How does a protein grip a surface crowded with charges of both signs? The site on this DRTGG domain-containing protein spans helix, strand and loop, with glutamates lying near lysine and arginine side chains and a few nonpolar residues among them. Water already serves the charged groups well, so a binder has to make up for whatever water it displaces.

The target's sequence is: MGLTLSEVCEILEAEVFVGKEKMDRPFEAGFAADLMSDLLHLPTSGALLLSGLNNIQVLKSSVISGVGGVVLVRGKRPSKELIEEAEKHGLPLLATTFTMFTSCGRLFREGLRGVEDRL

Our starting binder is a nanobody: EVQLVESGGGLVQPGGSLRLSCAASGFFFDMDRMSWVRQAPGKGLEWVADITNLGRNTYYVDSVKGRFTISRDNAKKSLYLQMNSLRAEDTAVYYCARLGISFEGYYYIDHRGQGTLVTVSS

Residues are numbered sequentially along each chain, without an antibody numbering scheme. Every structure and outcome here is a computed prediction, and none has been measured. Each round alters the working design, meaning the best variant so far.

Asn53, in the binder's CDR2, hydrogen-bonds to the backbone of target Ser6 and Glu10 and rests against Cys9 and Glu10. What does N53S do to predicted binding?

The effect is strongly negative, and the substitution is dropped. No reliable pose emerges, but serine is probably too short to reproduce the amide's bonds to the helix.

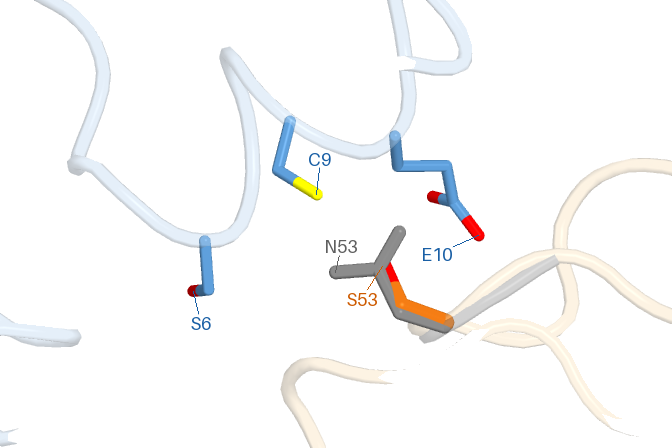
N53S overlaid on the earlier pose near target Ser6, Cys9 and Glu10, with the old side chain gray, the new one orange and target residues blue. These views use one predicted model apiece and draw its polar contacts as dashes; some don't hold up in repeat predictions, and the text doesn't count them.

Binder Asp32, in CDR1, forms a salt bridge with target Lys20, while Leu54, in CDR2, lies against target Ser6, Glu7 and Glu10. Does D32R/L54H reduce affinity?

Yes, predicted affinity falls sharply, and the variant cannot be placed with confidence. Arginine would turn an attraction to Lys20 into a repulsion, though histidine may also fit the helix poorly.

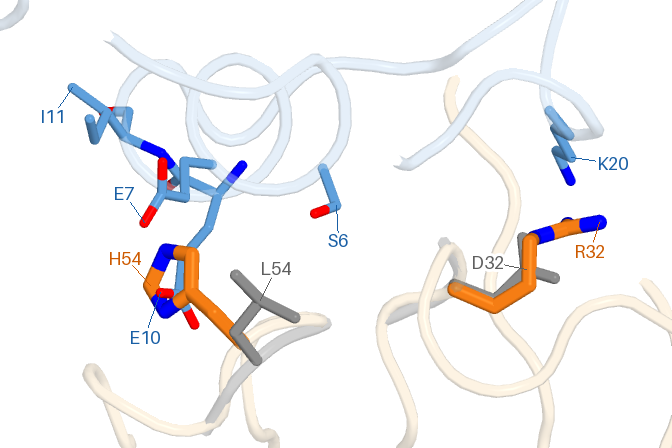
D32R/L54H overlaid on the earlier pose, near target Ser6, Glu7, Glu10 and Lys20.

Ile101, in the binder's CDR3, touches target Glu15 and makes a backbone hydrogen bond with it. Does N53S/I101N, which also replaces the helix-binding asparagine, strengthen the hold?

No, modelled binding gets far weaker, with no dependable pose. Since N53S alone does comparable damage, we learn little about position 101.

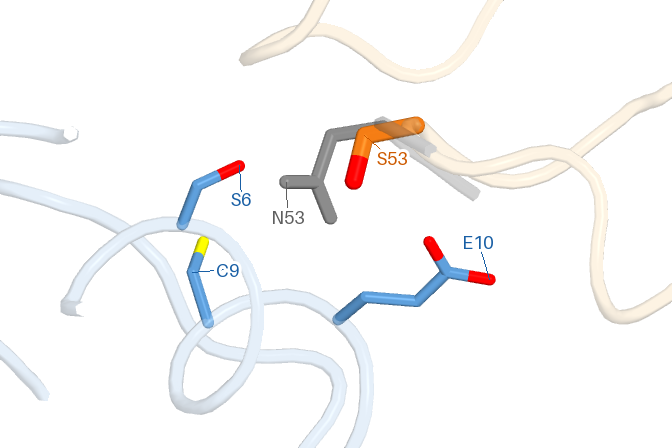
The N53S substitution beside target Ser6, Cys9 and Glu10.

Target Glu13 receives a salt bridge from binder Arg33 in CDR1 and a hydrogen bond from Tyr59 in CDR2. Does R33G/Y59F gain or lose affinity?

It is predicted to lose a great deal. Its structure is uncertain, but removing both the charge and the hydroxyl presumably deprives that carboxylate of its partners.

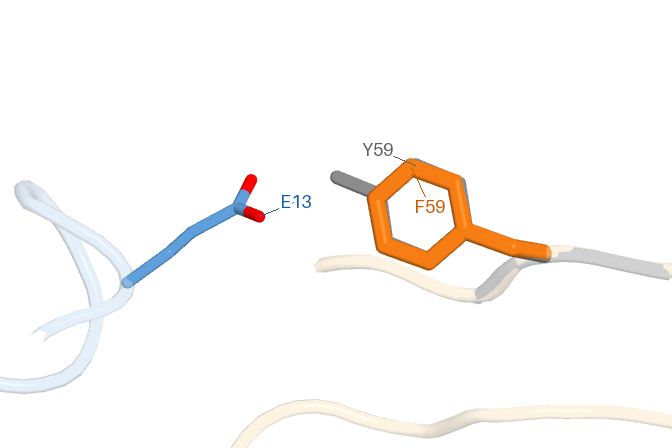
Y59F overlaid on the earlier pose beside target Glu13.

Binder Asp30, in CDR1, leans on target Met23. Would D30G outcompete the working design?

No, it is expected to lose by a wide margin, and its placement is unresolved. Glycine gives up the side-chain contact and may also loosen the loop that presents binder Met31 and Asp32.

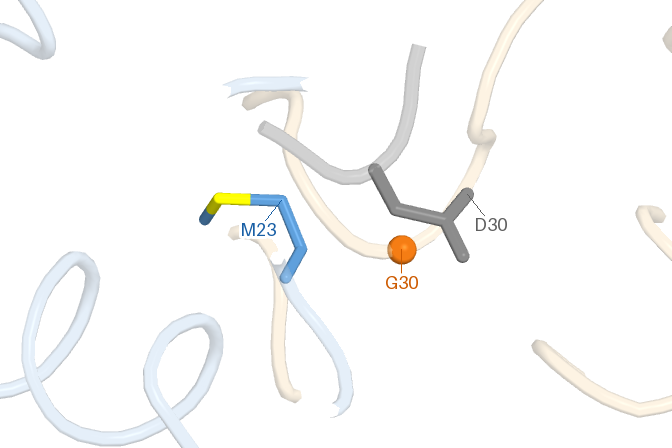
D30G beside target Met23.

Phe28, in the binder's CDR1, covers target Lys20, Glu21 and Met23, while binder Asn53 holds the helix backbone. Will F28Y/N53Y let the binder engage more strongly?

No, much less strongly in the prediction, which offers no trustworthy pose. A bulky ring at the close-fitting position 53 is the likelier culprit, although this round cannot separate the two substitutions.

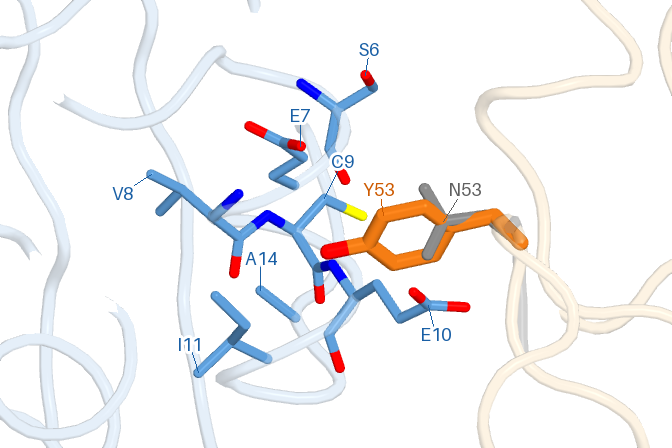
N53Y overlaid on the earlier pose, with target Ser6 through Ile11 and Ala14.

Binder Arg56, in CDR2, contacts target Glu10, as Asn53 does, and forms a salt bridge with target Glu110. What is the effect of N53R/R56H on binding?

The computed effect is heavily negative, and the geometry is again unsettled. Histidine would probably forfeit the salt bridge, and arginine, like serine and tyrosine, may be unable to mimic the compact amide at 53.

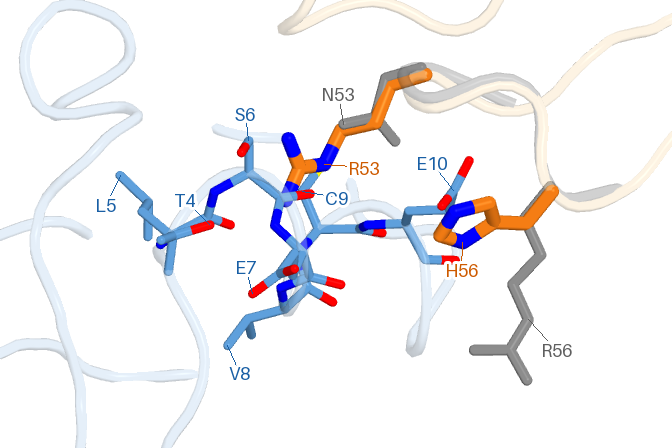
N53R/R56H overlaid on the earlier pose, with target Thr4 through Glu10.

Binder Leu54 sits on target Ser6, Glu7 and Glu10, whereas Tyr107 in CDR3 only grazes target Glu13. Does L54F/Y107L lower affinity?

Yes, predicted affinity drops steeply, so the starting sequence remains our working design. Without a credible pose, we can only suggest that a rigid ring suits the helix less well than leucine. That would fit the histidine variant too, but neither round changes position 54 alone.

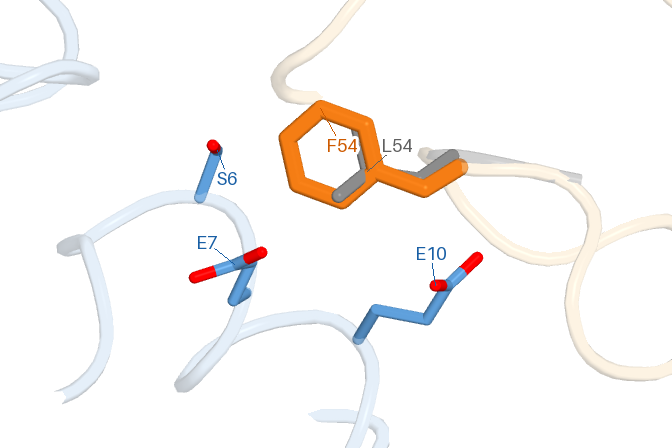
L54F overlaid on the earlier pose beside target Ser6, Glu7 and Glu10.

Phe103, in the binder's CDR3, lies against Arg77 in a target loop. Does F103Y tighten the grip?

Yes, modelled binding becomes far stronger, and F103Y enters the working design. Tyrosine keeps the Arg77 contact, while over in CDR2, binder Asn57 gains hydrogen bonds to target Glu10. A ring with a hydroxyl may suit these polar surroundings better, but the local contacts do not explain so large a gain.

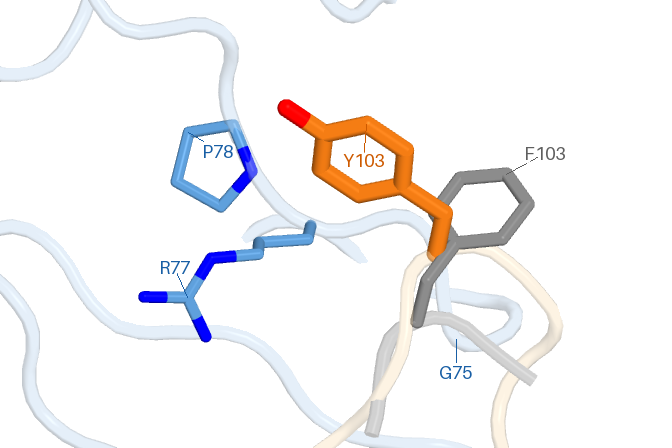
F103Y with target Gly75, Arg77 and Pro78.

Binder Gly100, also in CDR3, scarcely reaches target Glu15. Does G100R gain affinity or lose it?

Neither: predicted affinity is about the same, and the glycine stays. Arginine meets Glu15 and forms a salt bridge, but it also approaches target Lys20, so attraction and repulsion may roughly cancel.

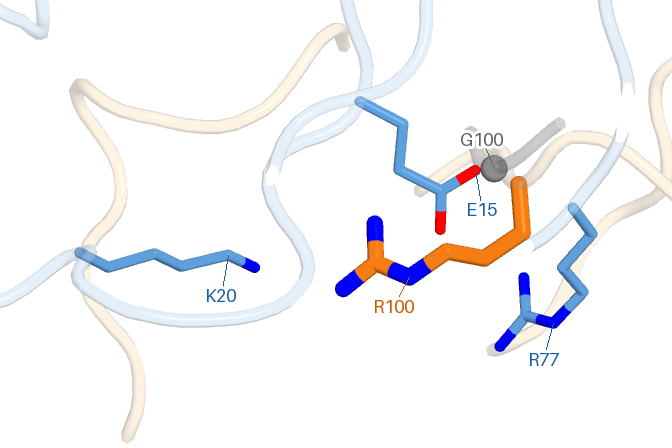
G100R with target Glu15, Lys20 and Arg77.

In the working design, binder Phe28 touches target Lys20 and Glu21, and Tyr108 in CDR3 hydrogen-bonds to target Arg77. Would F28Y/Y108E win a competition with that design?

Yes, the prediction is that it would, and both substitutions are carried forward. Tyr28 keeps the same neighbors, Glu108 makes no lasting target contact, and binder Ile101 now reaches target Ala95. CDR3 may settle differently, but neither substitution can claim the credit alone. Tyr28 is evidently tolerated here, which adds to our suspicion of Tyr53 in the earlier pairing.

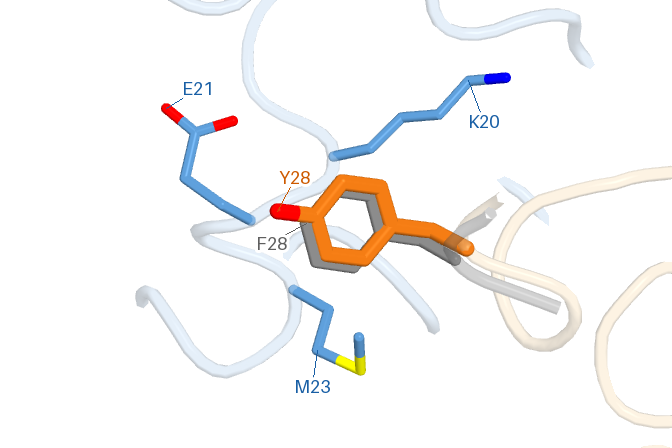
F28Y with target Lys20, Glu21 and Met23.

Binder Asn57 hydrogen-bonds to target Glu10, and binder Tyr107 now bonds to the backbone of target Glu13. Will N57R/Y107W make the binder engage more strongly?

Yes, stronger binding is predicted, and the pair joins the working design. Arg57 lies along Glu13 and forms a salt bridge with it, while Trp107 covers target Ala14 and Glu15. Together these contacts seem to outweigh both the lost hydrogen bonds and the new arginine's closeness to target Arg106 and Arg109.

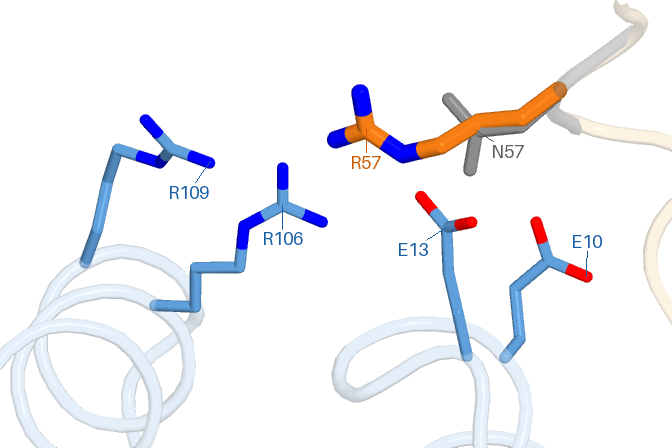
N57R with target Glu10, Glu13, Arg106 and Arg109.

Gly105, in the binder's CDR3, just brushes target Gly75 and Thr97. What is the predicted effect of G105Y on binding?

Negative, so we keep the glycine. The tyrosine spreads over target Arg74, Gly75 and Lys76, and binder Tyr103 gains a hydrogen bond to target Arg77, yet binder Ile101 loses its backbone bond with that arginine. The added contact may come at the cost of a loop shape that glycine permits.

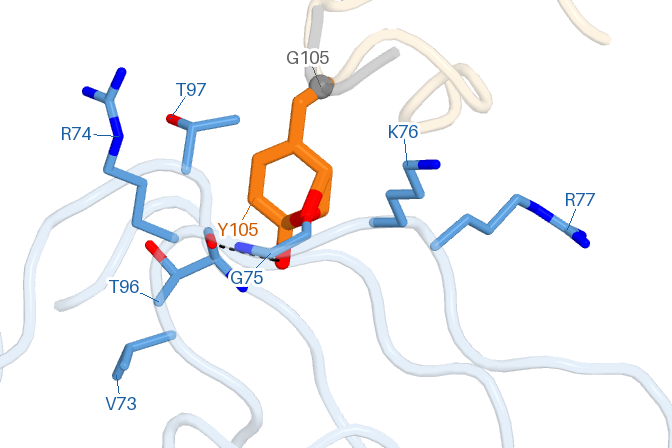
G105Y with target Val73 through Arg77, Thr96 and Thr97.

Binder Met31, in CDR1, nestles among target Leu5, Ser6, Val16, Lys20 and Met23, and binder Trp107 rests on target Ala14 and Glu15. Does M31V/W107Y reduce affinity?

Yes, computed affinity declines, and the pair is set aside. Valine no longer reaches Leu5 or Ser6, and binder Asp32 loses its salt bridge to Lys20. Tyr107 exchanges the tryptophan's contacts for target Thr97 and the Glu13 backbone. Both smaller side chains plausibly fill their spaces less well.

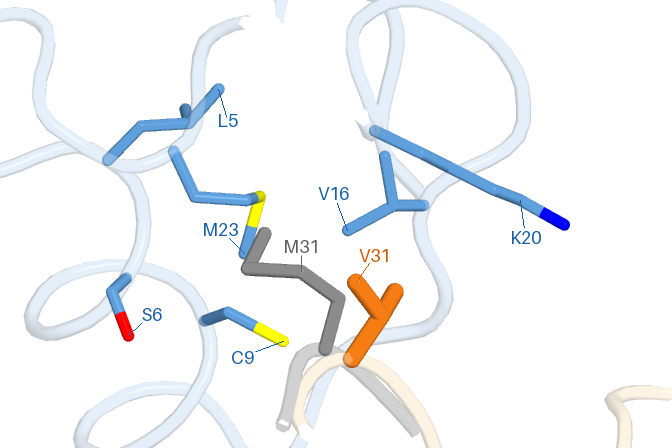
M31V among target Leu5, Ser6, Cys9, Val16, Lys20 and Met23.

Binder Tyr28 now spans target Lys20, Glu21 and Met23, while Thr52 in CDR2 hydrogen-bonds to target Glu10 and touches Glu13. Does Y28H/T52F strengthen the hold?

No, predicted binding weakens, and neither substitution is kept. His28 loses Met23. Phe52 presses against both glutamates without the threonine's hydrogen bond, and binder Arg33 and Arg57 lose their salt bridges to Glu13. The ring may be crowding a polar network.

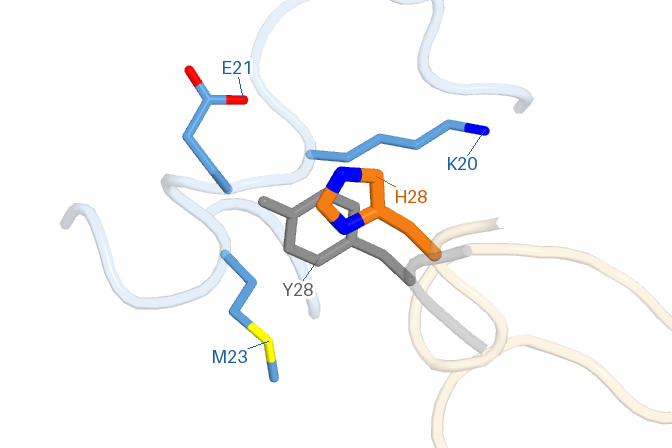
Y28H with target Lys20, Glu21 and Met23.

Ser102, in the binder's CDR3, makes only glancing contact with target Arg77. Does S102R gain or lose affinity?

It loses affinity in the prediction, and the serine stays. The new arginine brings positive charge close to Arg77, and binder Tyr103 no longer rests on that residue. Repulsion probably disturbs the aromatic contact.

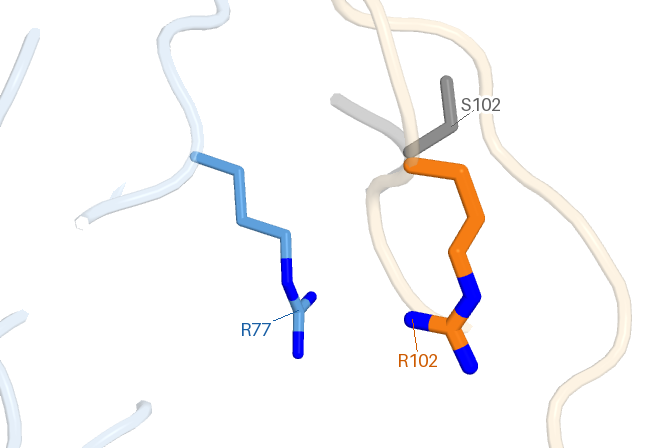
S102R beside target Arg77.

The best design of the series carries F28Y/N57R/F103Y/Y107W/Y108E. It is predicted to bind far better than the start, and its interface is modelled with confidence.

Its sequence is: EVQLVESGGGLVQPGGSLRLSCAASGFYFDMDRMSWVRQAPGKGLEWVADITNLGRRTYYVDSVKGRFTISRDNAKKSLYLQMNSLRAEDTAVYYCARLGISYEGYWEIDHRGQGTLVTVSS

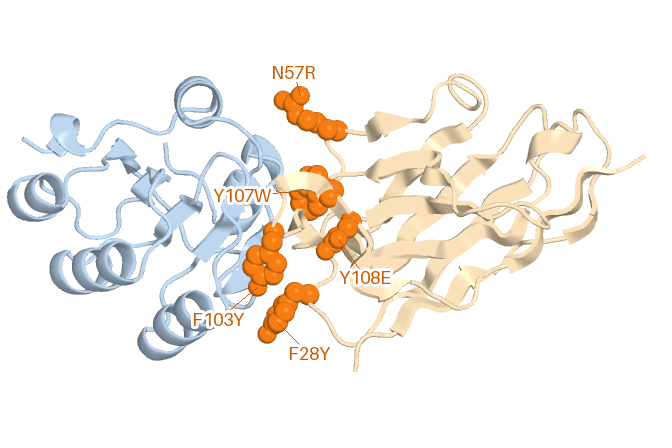
The whole final complex, with the target pale blue, the binder pale orange and the side chains that differ from the start as orange spheres.

What, then, does this target want from a binder? In CDR1, the predictions favor a long nonpolar Met31 reaching toward target Leu5 and Val16, an acidic Asp32 facing target Lys20, and Tyr28 and Asp30 against target Met23. In CDR2, they favor compact hydrogen-bonding residues, Thr52 and especially Asn53, with Leu54 on the helix around target Glu10. Target Glu13 is best served by positive charges and a hydroxyl, supplied by binder Arg33, Arg57 and Tyr59. In CDR3, they favor Tyr103 against target Arg77, Trp107 over target Ala14 and Glu15, and a loop that preserves the backbone bonds of Ile101.

The evidence is cleanest for binder Asp30, Asn53, Ser102, Tyr103 and Gly105, since the other preferences rest on paired substitutions. The predictions disfavor glycine at 30, rings at 52 through 54 or at 105, and positive charge aimed at target Lys20 or Arg77. On a surface of such mixed charge, they favor new contacts that leave the central polar network in place.